# Fitting a helical minibinder to a lipocalin surface

How can a small helical protein cover oily side chains without stranding the polar groups among them? That was the problem posed by this site on a lipocalin family protein from Hymenobacter, where aromatic and aliphatic residues lay beside polar loops and backbone groups. Burying nonpolar surface is generally favorable, but a polar group taken out of water needs a new partner.

The target sequence, possibly one domain of the protein: MKQLEGTWLNSHEENAGDTLVYRPNTYRFPPARGRTGFAFKEYGRFEQFDIAPTDGLAGRPGTWVIEGNSLNKVRIHLNEGPEPDYDLEVISLKNKILKLRKLPVEKSR

The starting binder, 82 residues long: SSEKIRIVKKAVKSGKYSPKQLASLAKSQGMTEQDLFFLFASMLEDIDDETEGAEDPGAEFQRRFRSALSRMNKILAEFRAQ

This is the structural model for those sequences.
């Protein structure tokens, strides 16, 4: 099953507190200037997307790995740029709605 | 790629196998830790379908989410140990 493959776009209108809401790129979003997004891919590949008004989907490649002993938290590393690593915690995946929490990486290793 | 996840998910949902047996099955299918992450995600979709008719679907989803996560984390631990 490929439930997380493809592009997930932030539905910022539905965000609540530190919970970020994502829907598939086939969802009929309200008009917006652009939307951030991402994909979890095979072999630990990750892409972070910015939607430019004229350029379509543009991605920054990176990696994801399972963080610690939990399958609901993954660590993101972008291959280029100054952005520090961050964690994504899966809160729910329901009715093609993915809810995540973005967490800073703790200094412990 | 999706066939190995389907096989192991069926075994997990059957309730017949220990975490150690399920980790061995996953290894025999050539699964990675990333495949276990996608297996968990697939189980969340099943939980959504299975809780649709519950009296409080949101609460039942969260209960099953925690249970599935606990079981899958035991499988992950065994998978790493092998």
């Amino acid at each position: 099953m490929k439930q997380l493959e493809g592009t997930w776009l932030n539905s910022h209108e539905e965000n609540a507190g530190d919970t970020l809401v994502y829907r598939p790129n086939t969802y009929r979003f309200p008009p917006a200037r652009g939307r951030t997004g991402f994909a979890f891919k095979e072999y630990g590949r990750f892409e972070q997307f910015d939607i430019a008004p004229t350029d379509g989907l543009a991605g920054r490649p990176g990696t994801w790995v399972i963080e610690g002993n939990s399958l609901n938290k993954v660590r993101i590393h972008l291959n280029e740029g100054p952005e520090p690593d961050y964690d994504l915690e899966v809160i729910s995946l329901k009715n093609k709605i993915l809810k995540l929490r973005k967490l800073p990486v703790e200094k412990s290793r | 790629s999706s066939e190995k996840i389907r096989i192991v998910k069926k075994a997990v949902k059957s309730g017949k196998y220990s975490p150690k047996q399920l980790a061995s099955l996953a290894k025999s299918q050539g699964m990675t830790e990333q495949d276990l992450f996608f297996l968990f995600a697939s189980m969340l979709e099943d939980i959504d379908d299975e809780t649709e008719g519950a009296e409080d679907p949101g609460a039942e989803f969260q209960r099953r989410f925690r249970s599935a996560l606990s079981r899958m984390n035991k499988i992950l631990a065994e998978f790493r140990a092998q």

Every structure here was predicted, and each verdict on binding was calculated from the modelled interface, not measured. Each mutant was made from the best design up to that point, which we will call the template, and compared with it.

## Asparagine in place of Asp48

Asp48, on the binder's third helix, lay against target Lys94 and hydrogen-bonded to the backbone of Asn95. Exchanging its acid for an amide was expected to hurt badly. The mutant could not be placed reliably on the target, so no contacts were available to explain the loss.

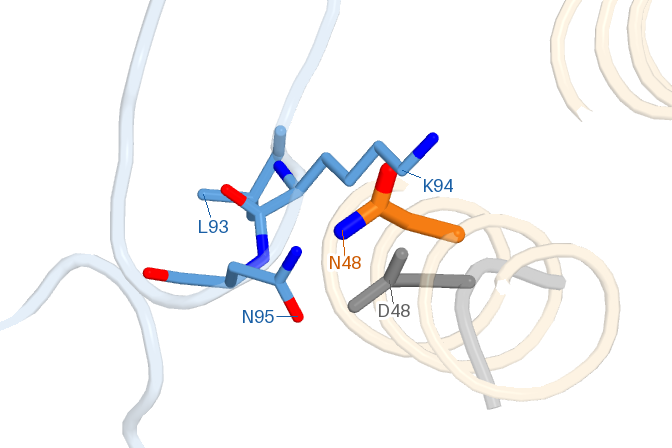
Asparagine (orange) in place of Asp48 (gray), overlaid on the template's pose, with target Leu93, Lys94 and Asn95 in blue. Dashes in these pictures mark polar contacts in a single prediction; the text counts only contacts that most of the models share.

## Aspartate in place of Phe37

On the same helix, Phe37 nestled among target Leu4, Phe40, Trp64, Leu71 and Val74. The aspartate mutant greatly underperformed in silico. No convincing complex emerged, probably because a small, charged side chain could not cover this hydrophobic patch.

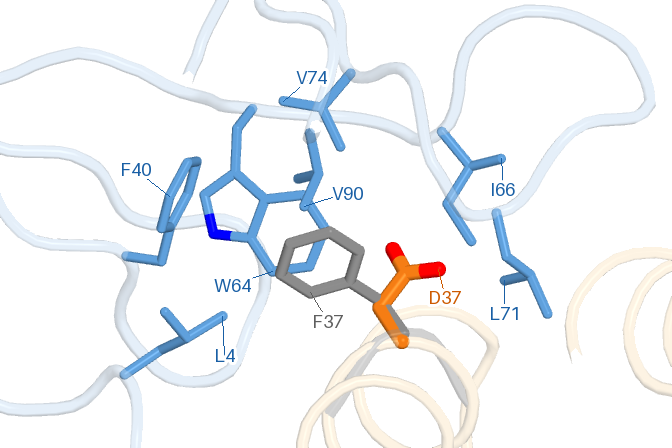
Aspartate in place of Phe37, overlaid on the template's pose amid target residues including Phe40, Trp64 and Leu71.

## Isoleucine in place of Phe65

Phe65 reached from the binder's fourth helix to target Ile91. Isoleucine here was expected to hurt severely, and it left the binding mode uncertain. Nonpolar character alone was apparently insufficient, perhaps because isoleucine lacks the ring's reach and flat face.

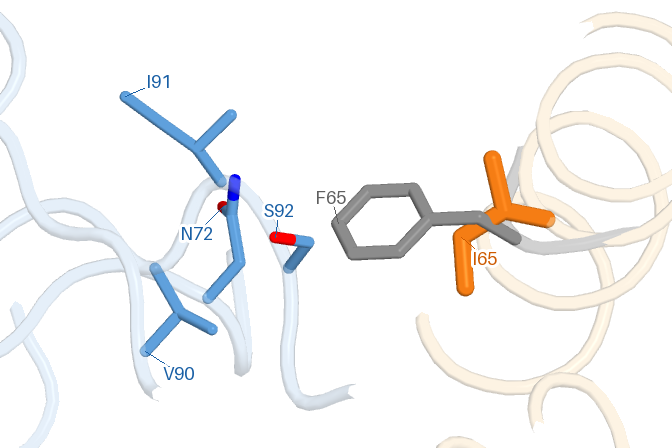
Isoleucine in place of Phe65, superimposed on the template's pose near target Asn72, Val90, Ile91 and Ser92.

## Tryptophan in place of Pro57

Pro57, also on the fourth helix, only grazed target Lys94. With tryptophan there, the design underperformed in silico by a wide margin and had no dependable placement. So faint a contact explained little, though the bulky ring or the loss of proline's rigidity may have disturbed the helix.

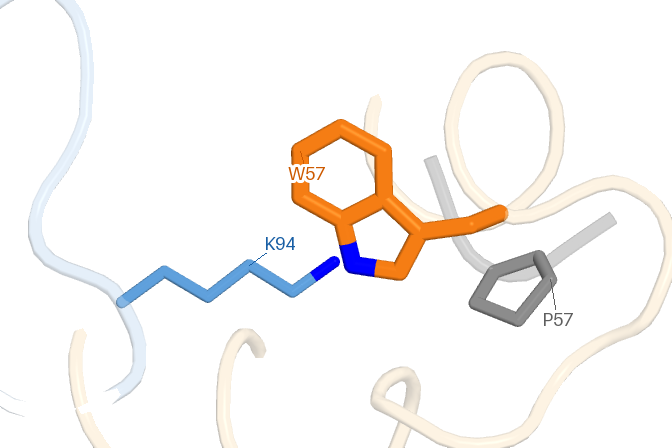
Tryptophan in place of Pro57, laid over the template's pose beside target Lys94.

## Valine in place of Lys9

Over on the first helix, Lys9 had no consistent contact with the target. The valine substitution was expected to hurt greatly, and the starting design remained the template. No reliable complex was predicted. Contacts did not account for this, although valine's low helix propensity may have mattered.

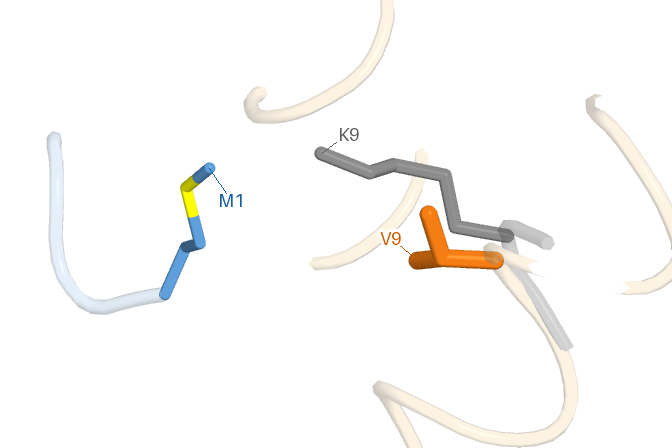
Valine in place of Lys9, overlaid on the template's pose with target Met1.

## Tyrosine in place of Phe61

Phe61, on the fourth helix, rested against target Ser92 and Lys94. The tyrosine mutant far outperformed the starting design in silico and became the template. Its ring kept those contacts, and it added a hydrogen bond to the backbone of target Leu93. Elsewhere, binder Phe37 gained contact with target Ile66, and binder Asn73 gained a hydrogen bond to target Ser70. The hydroxyl probably anchored the ring by satisfying a backbone group on the target's strand.

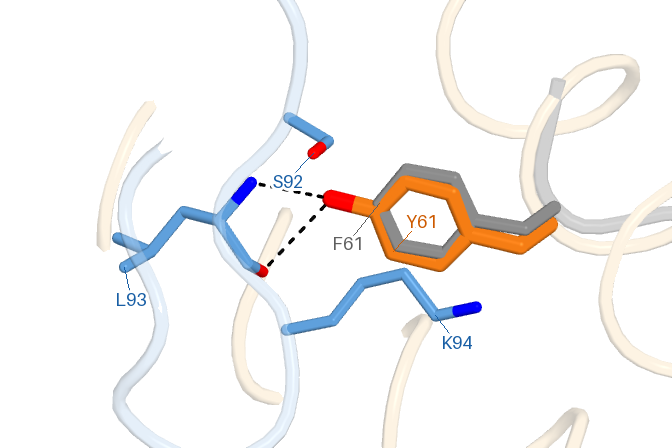
Tyrosine in place of Phe61, alongside target Ser92, Leu93 and Lys94.

## Glutamate in place of Tyr61

Tyr61 now lay over target Ser92 and Lys94 while bonding to the Leu93 backbone. Replacing it with glutamate was expected to hurt badly, and no trustworthy arrangement was found. Glutamate offers neither a ring for packing nor a side-chain hydrogen-bond donor, which plausibly cost it both of tyrosine's roles.

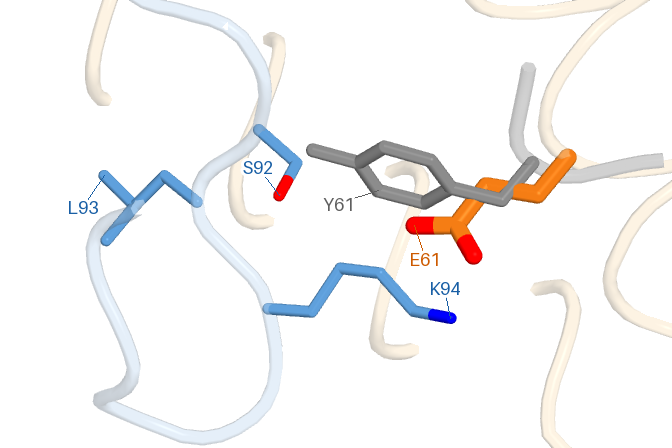
Glutamate in place of Tyr61, superimposed on the template's pose by target Ser92, Leu93 and Lys94.

## Isoleucine in place of Phe37

In this template, Phe37 touched target Leu4, Phe40, Trp64, Ile66, Leu71, Val74 and Val90. In silico, the isoleucine mutant underperformed heavily. Its side chain reached only Trp64 and Ile66, and the binder shifted, with its Leu36 leaving target Leu71 and its Asn73 losing the bond to target Ser70. Taken with the aspartate result, this suggested that the patch needed a broad ring as well as hydrophobicity.

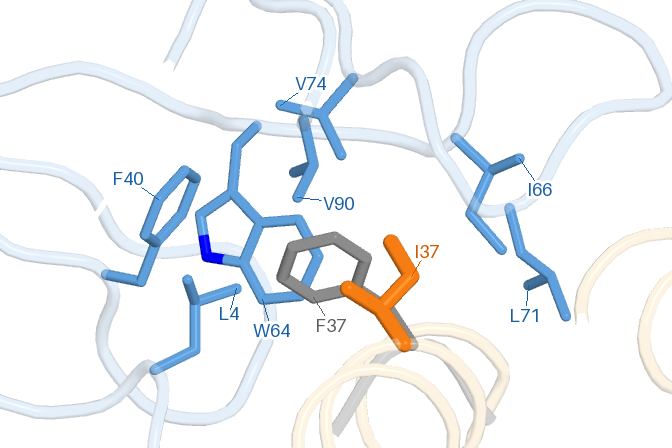
Isoleucine in place of Phe37, among target residues including Phe40, Trp64, Ile66 and Val74.

## Tyrosine in place of Asn73

Asn73, on the fourth helix, met a target loop, touching Ser70 and hydrogen-bonding to both that residue and the Leu71 backbone. Tyrosine was expected to hurt. It leaned on target Asn69 and made neither bond, probably because it was too long to meet the loop's backbone.

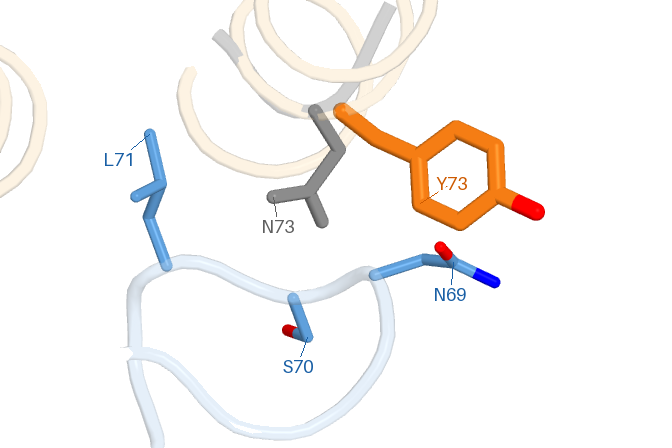
Tyrosine in place of Asn73, next to target Asn69, Ser70 and Leu71.

## Glycine in place of Asp48

Back on the third helix, Asp48 still touched target Lys94 and bonded to the Asn95 backbone. The glycine mutant outperformed the template in silico and was carried forward, along with Tyr61. Glycine merely brushed Lys94, so the contacts did not explain the gain. The negative charge was evidently dispensable here, which cautioned against blaming the asparagine result on charge alone, though that mutant had a different template.

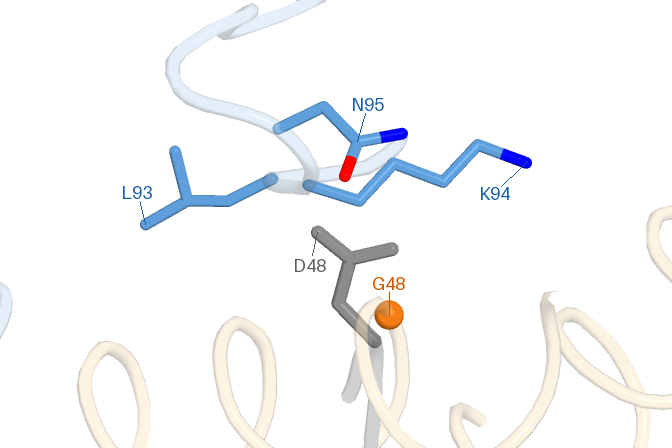
Glycine in place of Asp48, near target Leu93, Lys94 and Asn95.

## Leucine in place of Ala41

Ala41, a helical turn from Phe37, set its methyl group against target Leu4. Leucine was expected to help, and it joined Tyr61 and Gly48 in the template. It kept the Leu4 contact and reached target Val90, likely filling hydrophobic space that alanine had left open. Meanwhile, binder Ile5 met target Met1, and binder Phe37 gave up its contact with Leu4.

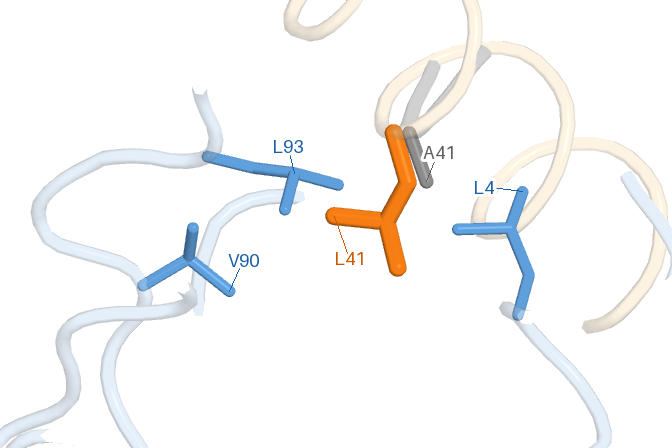
Leucine in place of Ala41, with target Leu4, Val90 and Leu93.

## Serine in place of Asn73

Asn73 engaged target Ser70 and the backbone of Leu71. With serine there, the mutant performed about as well in silico, and the template kept asparagine. Serine lost the Ser70 contacts but preserved the backbone hydrogen bond. Since tyrosine had lost both, a compact residue able to bond to that backbone seemed to be what mattered.

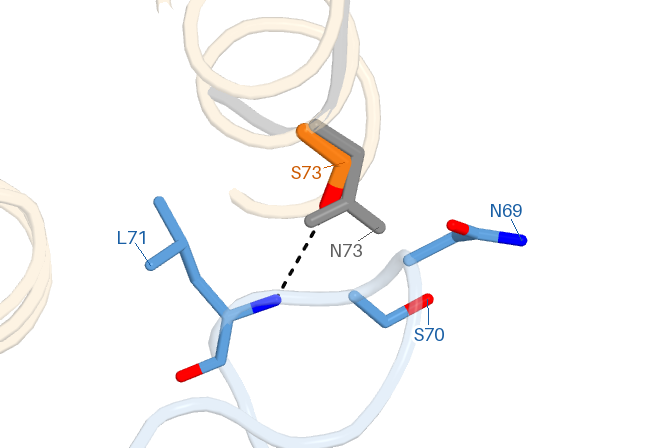
Serine in place of Asn73, beside target Asn69, Ser70 and Leu71.

## Isoleucine in place of Leu36

Leu36, on the third helix, pressed against target Leu71. Its isomer was expected to make little difference and was not adopted. Isoleucine still touched Leu71. Binder Asn73 traded its contacts with target Ser70 for a backbone hydrogen bond to Asn69, binder Leu76 reached target Ile66, and binder Gln34 lost a bond to the target's Trp64 backbone. These changes may have roughly cancelled.

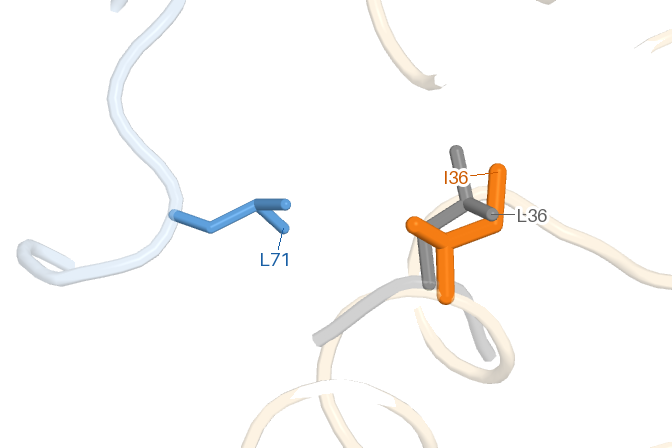
Isoleucine in place of Leu36, with target Leu71.

## Methionine in place of Arg80

Near the end of the fourth helix, Arg80 hydrogen-bonded to target Asn69 and the Gly68 backbone. The methionine mutant came out roughly level in silico, leaving the template unchanged. It made only glancing contact with Asn69. Arginine's bonds were perhaps worth little at the rim of the interface, where water competes for them.

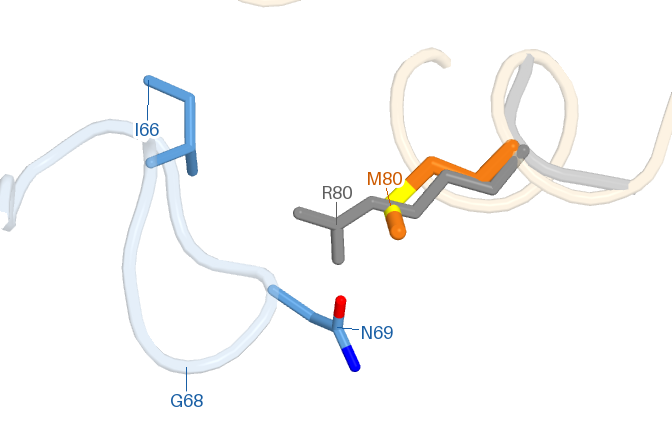
Methionine in place of Arg80, near target Ile66, Gly68 and Asn69.

## Asparagine in place of Leu76

One turn earlier, Leu76 lay against target Asn69 and Leu71. Asparagine was expected neither to help nor to hurt appreciably, so leucine stayed. The new side chain held on to Leu71 but lost Asn69, suggesting a position exposed enough to accept a polar group.

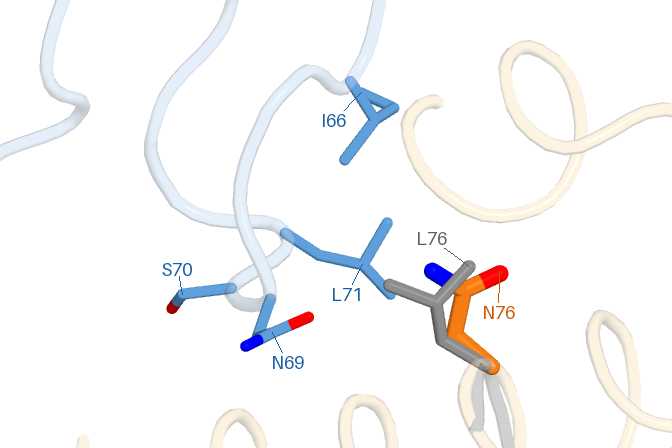
Asparagine in place of Leu76, with target Ile66, Asn69, Ser70 and Leu71.

## Methionine in place of Phe40

The binder's own Phe40, on the third helix, covered target Leu71 and Asn72. Methionine roughly matched it in silico and was not carried forward. Only the Leu71 contact survived, while binder Leu41 took over target Leu93 from binder Leu44, and binder Phe65 lost target Val90. A flexible nonpolar chain apparently sufficed, with some repacking around it.

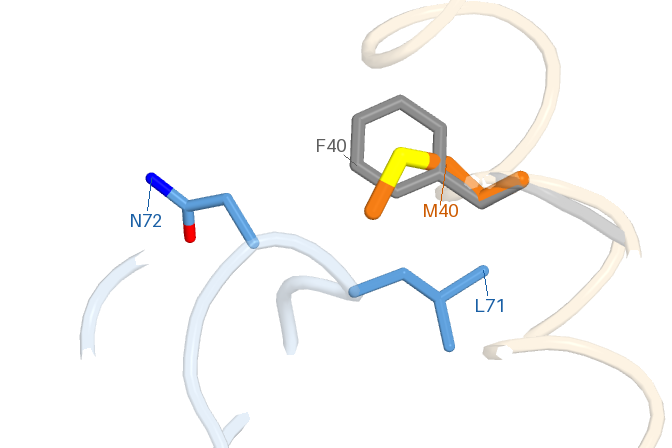
Methionine in place of binder Phe40, beside target Leu71 and Asn72.

## Lysine in place of Leu44

Leu44, further along that helix, touched target Leu93. The lysine mutant underperformed sharply in silico. Lysine lay against target Val90 instead, binder Phe65 moved from Val90 to target Asn72, and binder Leu69 lost target Leu71. Introducing a charge among these nonpolar groups probably carried a desolvation cost and disrupted their packing.

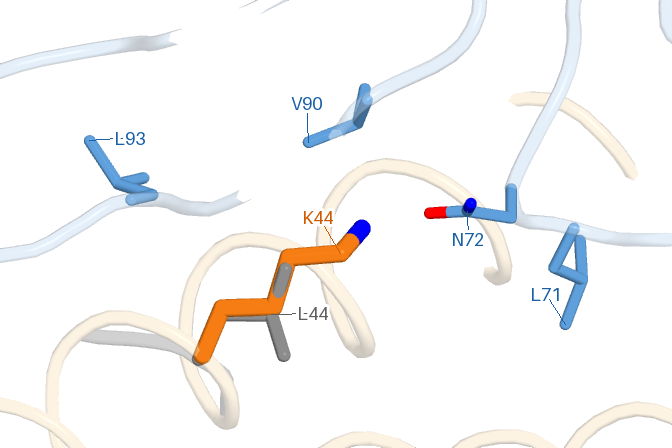
Lysine in place of Leu44, among target Leu71, Asn72, Val90 and Leu93.

## Arginine in place of Gln62

Gln62, on the fourth helix, made no lasting contact with the target. Arginine was expected to be essentially neutral and was not retained. It found no steady partner either, presumably because this position faced solvent.

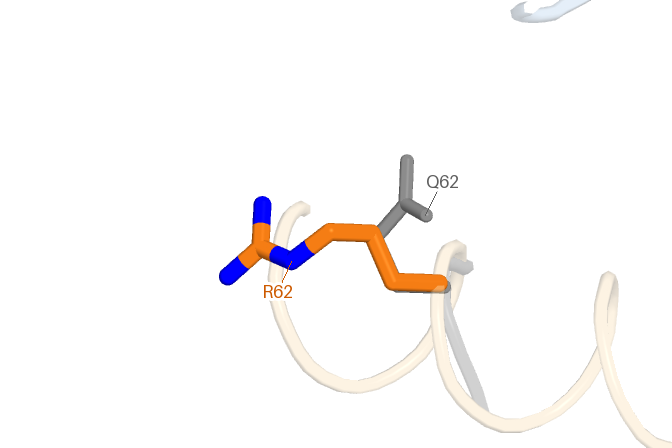
Arginine in place of Gln62, with no target residue near enough to be drawn.

## The resulting design and what the predictions favored

The best design overall carried tyrosine in place of Phe61, glycine in place of Asp48 and leucine in place of Ala41, and it far outperformed the starting binder in silico.

Its sequence: SSEKIRIVKKAVKSGKYSPKQLASLAKSQGMTEQDLFFLFLSMLEDIGDETEGAEDPGAEYQRRFRSALSRMNKILAEFRAQ

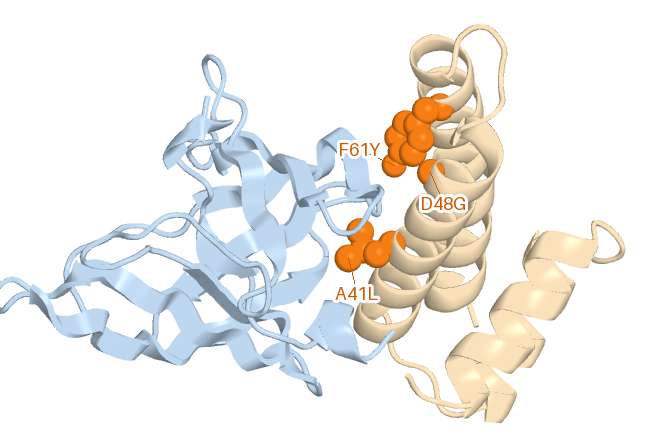
The whole final complex, with the target in pale blue, the binder in pale orange, and the substituted Leu41, Gly48 and Tyr61 as orange spheres.

So what did this target want? In the confidently predicted complex, the binder's third helix covered the hydrophobic patch. The predictions favored an aromatic ring at position 37, facing target Phe40, Trp64 and their neighbors, leucine over alanine at 41, and a nonpolar residue at 44. Binder Gln34, Phe38, Glu45, Leu69 and Met72 also lined the interface but were never varied.

Along the fourth helix, the predictions favored phenylalanine at 65, against target Val90 and Ile91, together with hydrogen bonds to the target's backbone: tyrosine at 61 for Leu93, and a compact asparagine or serine at 73 for Leu71. Binder positions 36, 40, 62, 76 and 80 each tolerated the one alternative tried. At 48, glycine was preferred and asparagine strongly disfavored, for reasons the contacts did not reveal.

The predictions argued against charge at 37, 44 or 61, against trading the rings at 37 or 65 for isoleucine, and against a bulky ring at 73. They also disfavored valine at 9 and tryptophan at 57, so a position with little target contact was not necessarily free to change. Above all, they favored nonpolar side chains shaped to fill the patch, flanked by polar groups that could reach the target's backbone.